A Minibinder for a Helix-Turn-Helix Protein

The target was a helix-turn-helix DNA binding domain protein, with this sequence: MTDRPKAKPSHEPSQDLTDAQAAMDEAWKVYEEKRHAYRKAIADELRASGISHAKMAALTSYTEETVRHIAREYKVPPKRKPTVRPLKD

The starting binder was a helical miniprotein of 90 residues: MSPEEILEQFKRELAEGIRYFKESGDAKAAYLALFQSHLYHSSLLYGLLERAKAAGDEERAEETIQYIKRLNSAMDSAVDYVDKEAAKQQ

Predicted starting complex, target first:
């Protein structure tokens, strides 16, 4: 007889495996919390210092493109409003 | 594997996790898949960075650092996407 039960979870995970899975879940929660805090810290520093996105990216573990996205998401205003480059003299 | 191949493989795994999320609606499983892939590929890049430093190859070390930044940025973008899409479903 070919027995086709809907599920064959014949193996139950050991306590060691269960604990390791829980540890990975907890590591994710910490990572996500720190990721949000890091993005906010970047935005707050940009707002306070006014440095360029390129300069901030050099100080972080992100690219300039990501720093630009963070600034937009956290509503960091431009360092100063663009002005038309003055004509010489 | 080269830093470029590591990043490309990671990006493919991110895309697979995003596809899984879109098909299943299971944000938690998607997050964990993205996270596990990120940890794995990060460890490969940091391994290459340590080898470059041990060899005194500053050019290769700097190149590897740039790939680490790209990997971190790709992860941030993928997680941000799932965050925003999951919020719409709630």
């Amino acid at each position: 007889m070919t027995d086709r039960p809907k599920a064959k979870p014949s193996h139950e995970p050991s306590q060691d495996l269960t604990d390791a899975q829980a540890a990975m879940d907890e590591a994710w929660k910490v990572y996500e919390e720190k990721r949000h805090a890091y993005r906010k810290a970047i935005a707050d520093e940009l707002r306070a210092s006014g440095i360029s996105h390129a300069k901030m990216a050099a100080l972080t573990s992100y690219t300039e493109e990501t720093v630009r996205h963070i600034a937009r998401e956290y509503k960091v205003p431009p360092k100063r409003k663009p002005t038309v480059r003055p004509l010489k003299d | 594997m080269s830093p470029e191949e590591i990043l490309e493989q990671f990006k493919r795994e991110l895309a697979e996790g995003i596809r899984y999320f879109k098909e299943s609606g299971d944000a938690k499983a998607a997050y964990l898949a993205l996270f596990q892939s990120h940890l794995y590929h990060s460890s490969l890049l940091y391994g290459l960075l340590e080898r470059a430093k041990a060899a005194g190859d500053e050019e290769r070390a700097e190149e590897t650092i740039q790939y680490i930044k790209r990997l971190n940025s790709a992860m941030d973008s993928a997680v941000d996407y799932v965050d925003k899409e999951a919020a719409k479903q709630q």

The target's site comprised a hydrophobic patch (Met24, Ala27, Trp28 and Tyr31), a basic pair (Arg35 and Arg39), and a loop from Thr60 to Thr63 with its flanking helices. The binder faced it with its second and third helices. All structures and binding changes described here were computed, not measured. Each step altered the best design so far, called the incumbent, and its substitutions were carried forward only where stated.

The first step made F35I and D76K in the binder. Phe35 had rested on the target's hydrophobic patch, and Asp76 had formed salt bridges with target Arg35 and Arg39. The predicted outcome for binding was a large decline. No reliable complex emerged, plausibly because lysine set a positive charge against the arginines while isoleucine covered less of the patch.

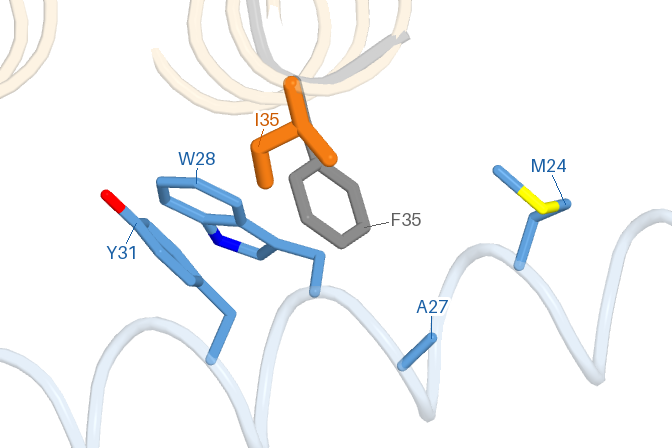
F35I is overlaid on the earlier pose, with the old side chain gray, the new one orange, and target Met24, Ala27, Trp28 and Tyr31 blue. In every panel, a dashed line is a polar contact in that particular model; a bond that most other predictions lack is treated as absent in the text.

The second step combined N72H with D76E. Binder Asn72 had hydrogen-bonded to the backbone of target Ser61 and, like Asp76, lain against target Tyr62. In the model, the pair rendered the binder far less sticky, and its placement became uncertain. Glutamate preserved the charge, so side-chain length or shape probably mattered at one or both positions.

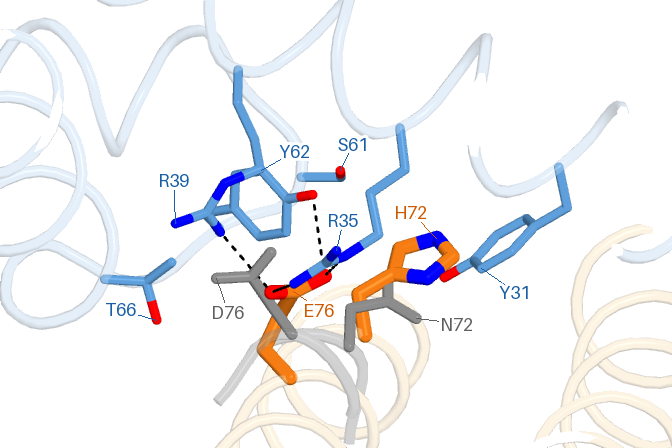
D76E and N72H are shown with target Arg35, Arg39, Ser61 and Tyr62.

The third step introduced R70Y, N72D and S73V opposite the target's loop. Binder Arg70 had grazed target Thr63, while Ser73, next to Asn72, had hydrogen-bonded to target Thr63 and Thr66. The variant was predicted to bind far less potently than the incumbent. Its contacts could not be assigned, though valine lacks the hydroxyl that serine's bonds presumably required.

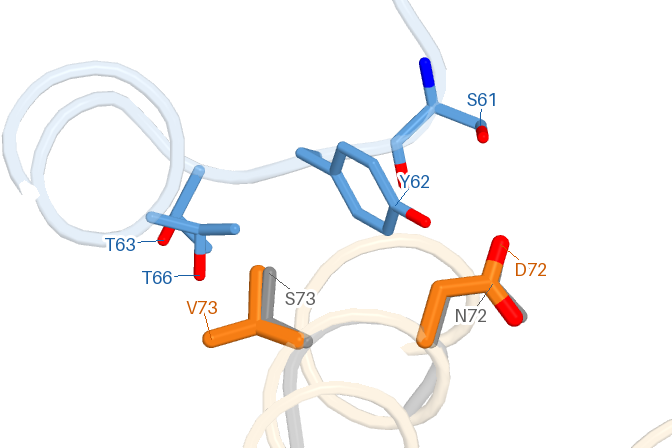
S73V and N72D are overlaid on the earlier pose beside target Ser61, Tyr62, Thr63 and Thr66.

In the fourth step, F35N replaced the binder's ring on the hydrophobic patch, and D80L replaced an aspartate paired with target Arg35 and Arg39. Computed binding declined steeply, leaving no dependable arrangement. A polar group facing nonpolar surface and a nonpolar group facing charges could each have been responsible.

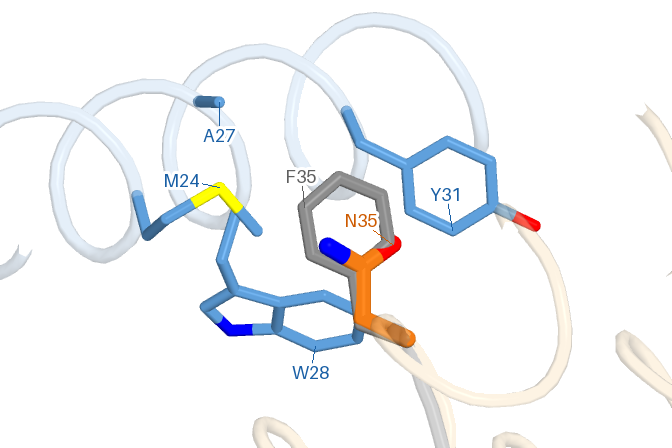
F35N is overlaid on the earlier pose beside target Met24, Ala27, Trp28 and Tyr31.

The fifth step joined H38D to D76E. Binder His38 had only brushed target Tyr31, whereas Asp76 had engaged the arginine pair. The modelled binder became much less sticky and could not be placed with confidence. This second loss with glutamate suggested that aspartate's shorter reach mattered, although D76E was never tested alone.

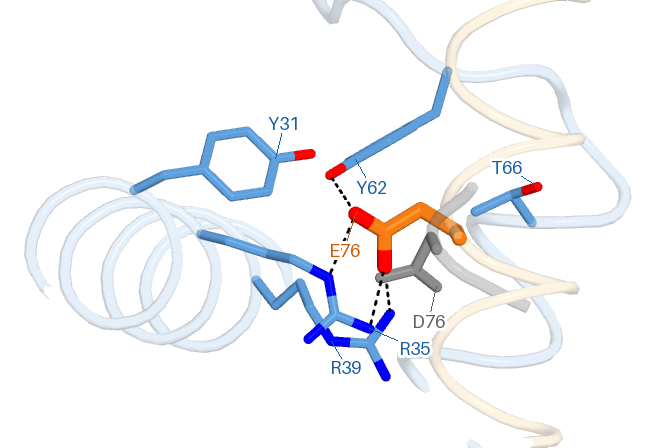
D76E is shown with target Tyr31, Arg35, Arg39, Tyr62 and Thr66.

The sixth step made Q36N, N72L and S73W. Binder Gln36 had lightly touched target Met24, and Asn72 and Ser73 had hydrogen-bonded to the target's loop. Predicted potency fell far below the incumbent's. No trustworthy structure resulted, but leucine's side chain cannot form such bonds, and tryptophan was probably too large for serine's place.

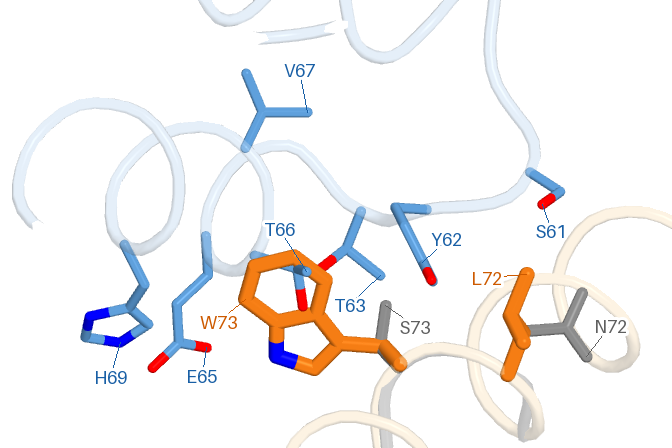
S73W and N72L are overlaid on the earlier pose near target Ser61, Tyr62, Thr63 and Thr66.

The seventh step brought Y31K and S43A. The binder's own Tyr31 had leaned on target Trp28, while its Ser43 had no lasting contact. The predicted outcome was essentially no change, and the incumbent stayed. Binder Lys31 still lay against Trp28 and added a salt bridge to target Glu32. That ion pair may have gained little in competition with water, or merely offset the lost ring.

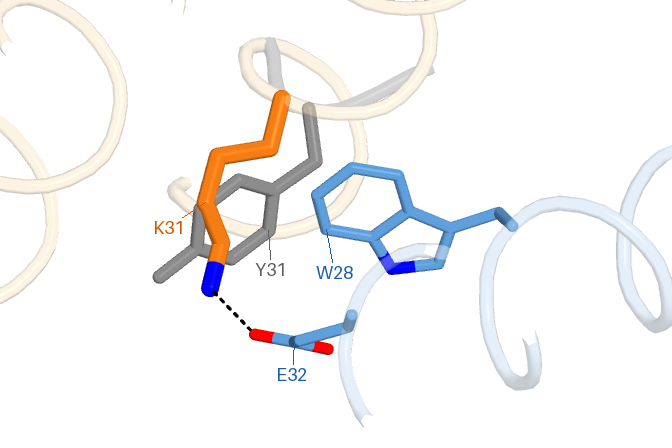
Y31K is shown with target Trp28 and Glu32.

The eighth step combined L32E, S73N and D80L. Binder Leu32 had packed against target Asp25 and Trp28, Ser73 had bonded to the target's threonines, and Asp80 to its arginines. These substitutions left the modelled binder far less sticky, without a clear docking position. Repulsion between the new glutamate and target Asp25 may have compounded the disturbance of the polar contacts.

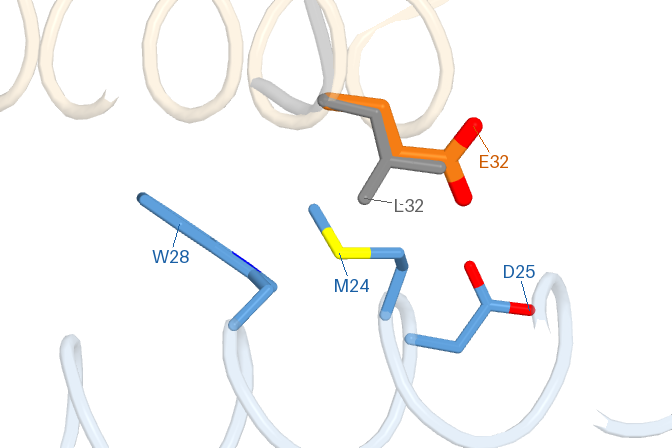
L32E is overlaid on the earlier pose beside target Met24, Asp25 and Trp28.

The ninth step made D76K and D83S. Both binder aspartates had paired with target Arg35, though Asp83 also lay near the like charge of target Glu32. The variant was expected to bind far less potently, and its geometry was unresolved. Removing acids and adding a base opposite the arginines probably outweighed any relief of repulsion.

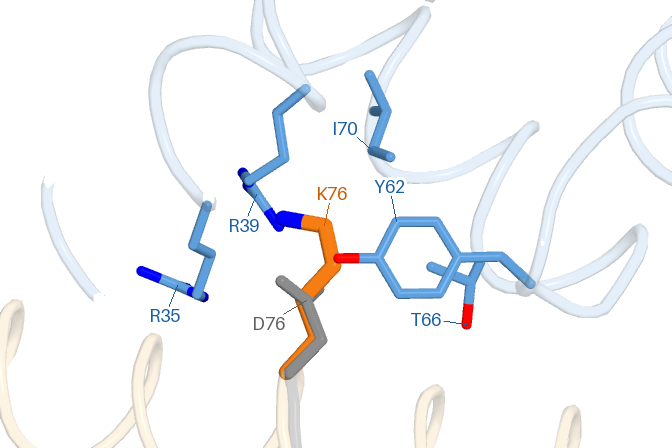
D76K is overlaid on the earlier pose near target Arg35, Arg39 and Tyr62.

The tenth step introduced E4R, Y31G and V79I. Binder Glu4, in the first helix, had no persistent contact; Tyr31 had rested on target Trp28, and Val79 on target Trp28 and Arg35. The predicted outcome was a large improvement, and all three substitutions passed into a new incumbent. Ile79 kept valine's partners, Gly31 scarcely reached Trp28, and Arg4 made no regular contact, while binder Asp76 lost a backbone hydrogen bond to Arg35. These contacts did not explain the gain. Removing the bulky tyrosine may have let the helices settle better, but no substitution could be credited individually.

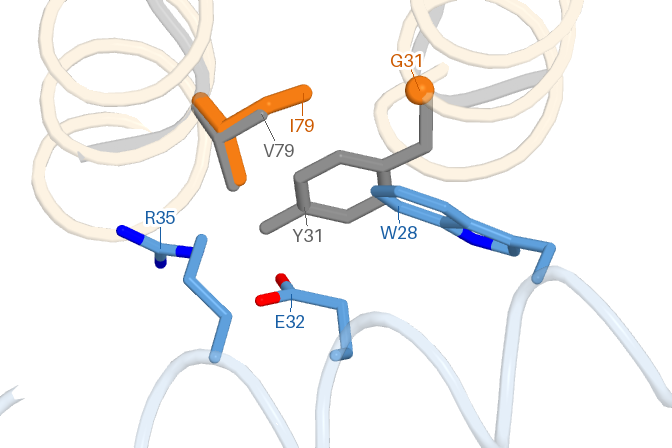
V79I and Y31G are shown with target Trp28, Glu32 and Arg35.

The eleventh step applied N72T, S73Q and K84N. Binder Asn72 and Ser73 had held the target's loop, and Lys84 had formed a salt bridge with target Glu73. The binder emerged much less sticky in the calculation, with no secure placement. All the replacements were polar, which suggested that polarity alone could not stand in for the original reach or charge.

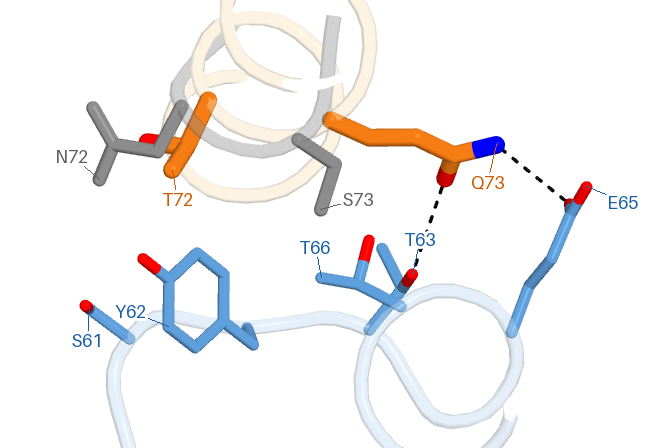
S73Q and N72T are shown with target Ser61, Tyr62, Thr63 and Thr66.

The twelfth step made D76N and D80F. In this incumbent, Asp76 had paired with both target arginines and Asp80 with Arg39. Predicted potency dropped sharply, and no credible complex was obtained. Asparagine nearly matches aspartate in shape, so lost charge was a likely cause, although the added ring may also have interfered.

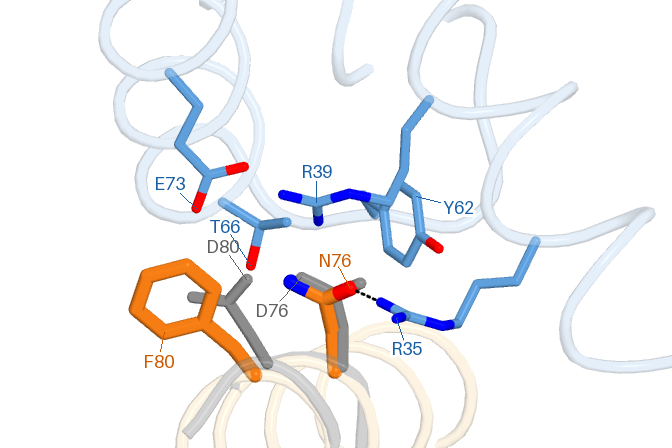
D76N and D80F are shown with target Arg35, Arg39, Tyr62 and Glu73.

The thirteenth step combined G31D, K69S and D80G. Binder Lys69 had hydrogen-bonded to the backbone of target Ala57 and Thr60, Gly31 had skimmed target Trp28, and Asp80 had paired with target Arg39. The computed result was a large decline in binding. The new contacts were uncertain, but serine was probably too short to replace lysine, and glycine removed a charge while perhaps loosening the helix.

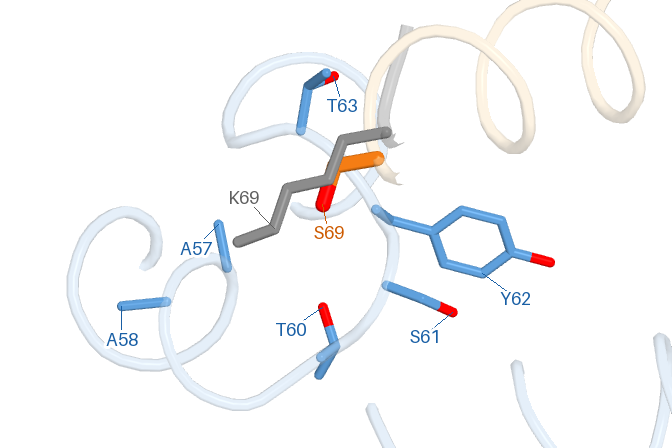
K69S is shown with target Ala57, Thr60, Ser61 and Tyr62.

The fourteenth step enlarged two binder residues through L32W and N72Q. Leu32 had touched target Asp25 and Trp28, and Asn72 target Ser61 and Tyr62. The pair made the modelled binder far less sticky and its position doubtful. Each substitution broadly preserved chemical character, so excess size was a reasonable explanation.

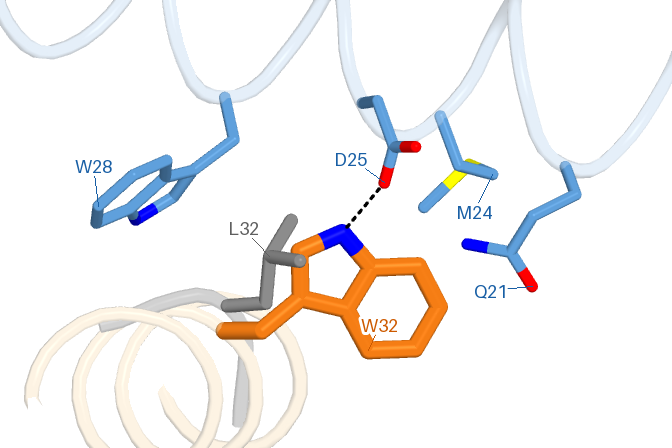
L32W is shown with target Gln21, Met24, Asp25 and Trp28.

The fifteenth step made K69M and D76F. Binder Lys69 and Asp76 had both lain against target Tyr62 while bonding to the target's backbone and arginines, respectively. The variant was predicted to be far less potent, with no well-defined binding mode. Nonpolar packing apparently could not compensate for the charged groups removed.

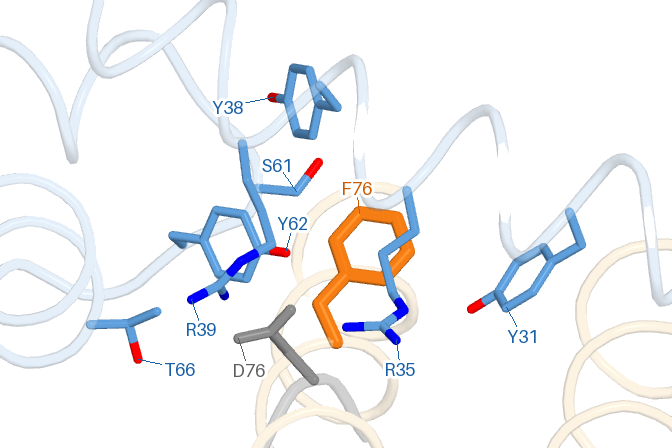
D76F is shown with target Tyr31, Arg35, Arg39 and Tyr62.

The sixteenth step brought K69Y and N72D, replacing binder residues that had hydrogen-bonded to the target's backbone at Ala57, Thr60 and Ser61. Predicted binding declined heavily, and the chains found no convincing fit. Backbone carbonyls need donors, so the likely faults were that aspartate offers none and tyrosine holds its hydroxyl in a different position from lysine's amine.

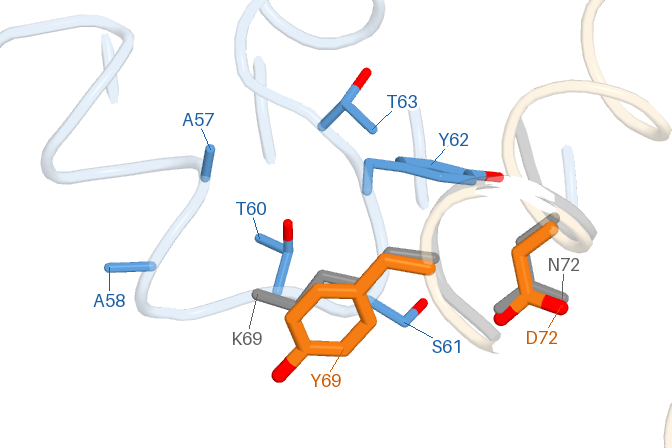
K69Y and N72D are shown with target Ala57, Thr60, Ser61 and Tyr62.

The seventeenth step introduced G31A, D80T and D83T. Binder Gly31 had hardly met target Trp28, while Asp80 and Asp83 had paired with target Arg39 and Arg35, respectively. The model rendered this binder far less sticky. Ala31 packed against Trp28, Thr80 hydrogen-bonded to Arg35, and Thr83 brushed target Glu32. A neutral hydrogen bond was probably a poor exchange for salt bridges, though the added methyl at position 31 could have contributed.

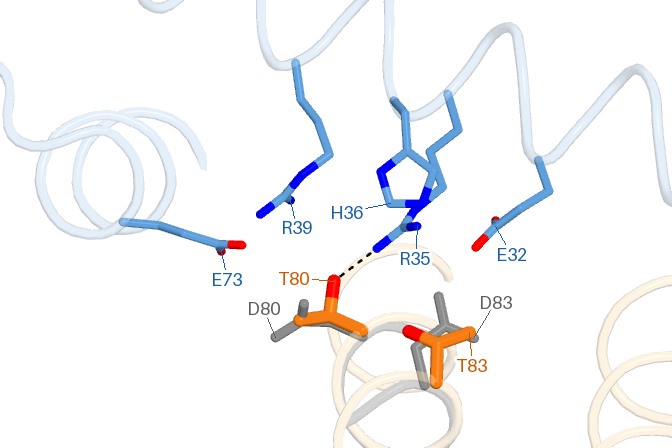
D80T and D83T are shown with target Glu32, Arg35, Arg39 and Glu73.

The eighteenth step made S24N and I79V. Binder Ser24, in the second helix, had no sustained contact, and Ile79 had lain on target Trp28 and Arg35. The variant was predicted to bind more potently and became the incumbent. The restored valine touched the same residues and Asn24 gained no stable partner, so the contacts left the improvement unexplained. Isoleucine did, however, appear unnecessary for keeping the earlier gain.

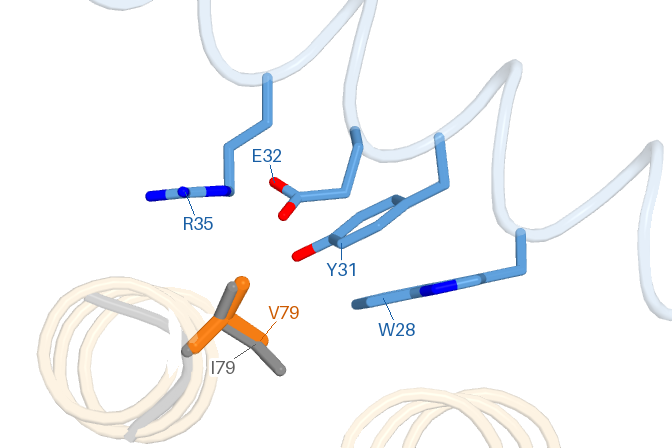
I79V is shown with target Trp28, Tyr31, Glu32 and Arg35.

This design was the best overall, carrying E4R, S24N and Y31G, with a confidently modelled interface and far better predicted binding than the start: MSPREILEQFKRELAEGIRYFKENGDAKAAGLALFQSHLYHSSLLYGLLERAKAAGDEERAEETIQYIKRLNSAMDSAVDYVDKEAAKQQ

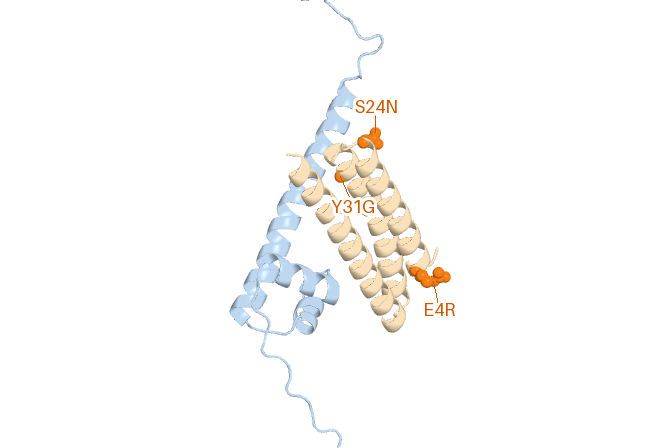
The final complex is shown with the target pale blue, the binder pale orange, and side chains differing from the start as orange spheres.

Because substitutions always came in groups, the preferences of single positions remained inferences. Over the target's hydrophobic patch, the predictions favored an aromatic Phe35 on the binder, supported by moderately sized nonpolar residues in Leu32, Val79 and the unvaried Met75. Binder position 31 needed no ring, and the best designs had glycine there. Along the target's loop, they favored hydrogen-bond donors of particular reach: a long Lys69, a compact Asn72 and a small Ser73. Opposite target Arg35 and Arg39, they favored the binder's short acids Asp76, Asp80 and Asp83, with Lys84 meeting target Glu73. They disfavored designs that neutralized or reversed those acids, lengthened Asp76, reshaped the donors at the loop, or put polar side chains at binder positions 32 and 35.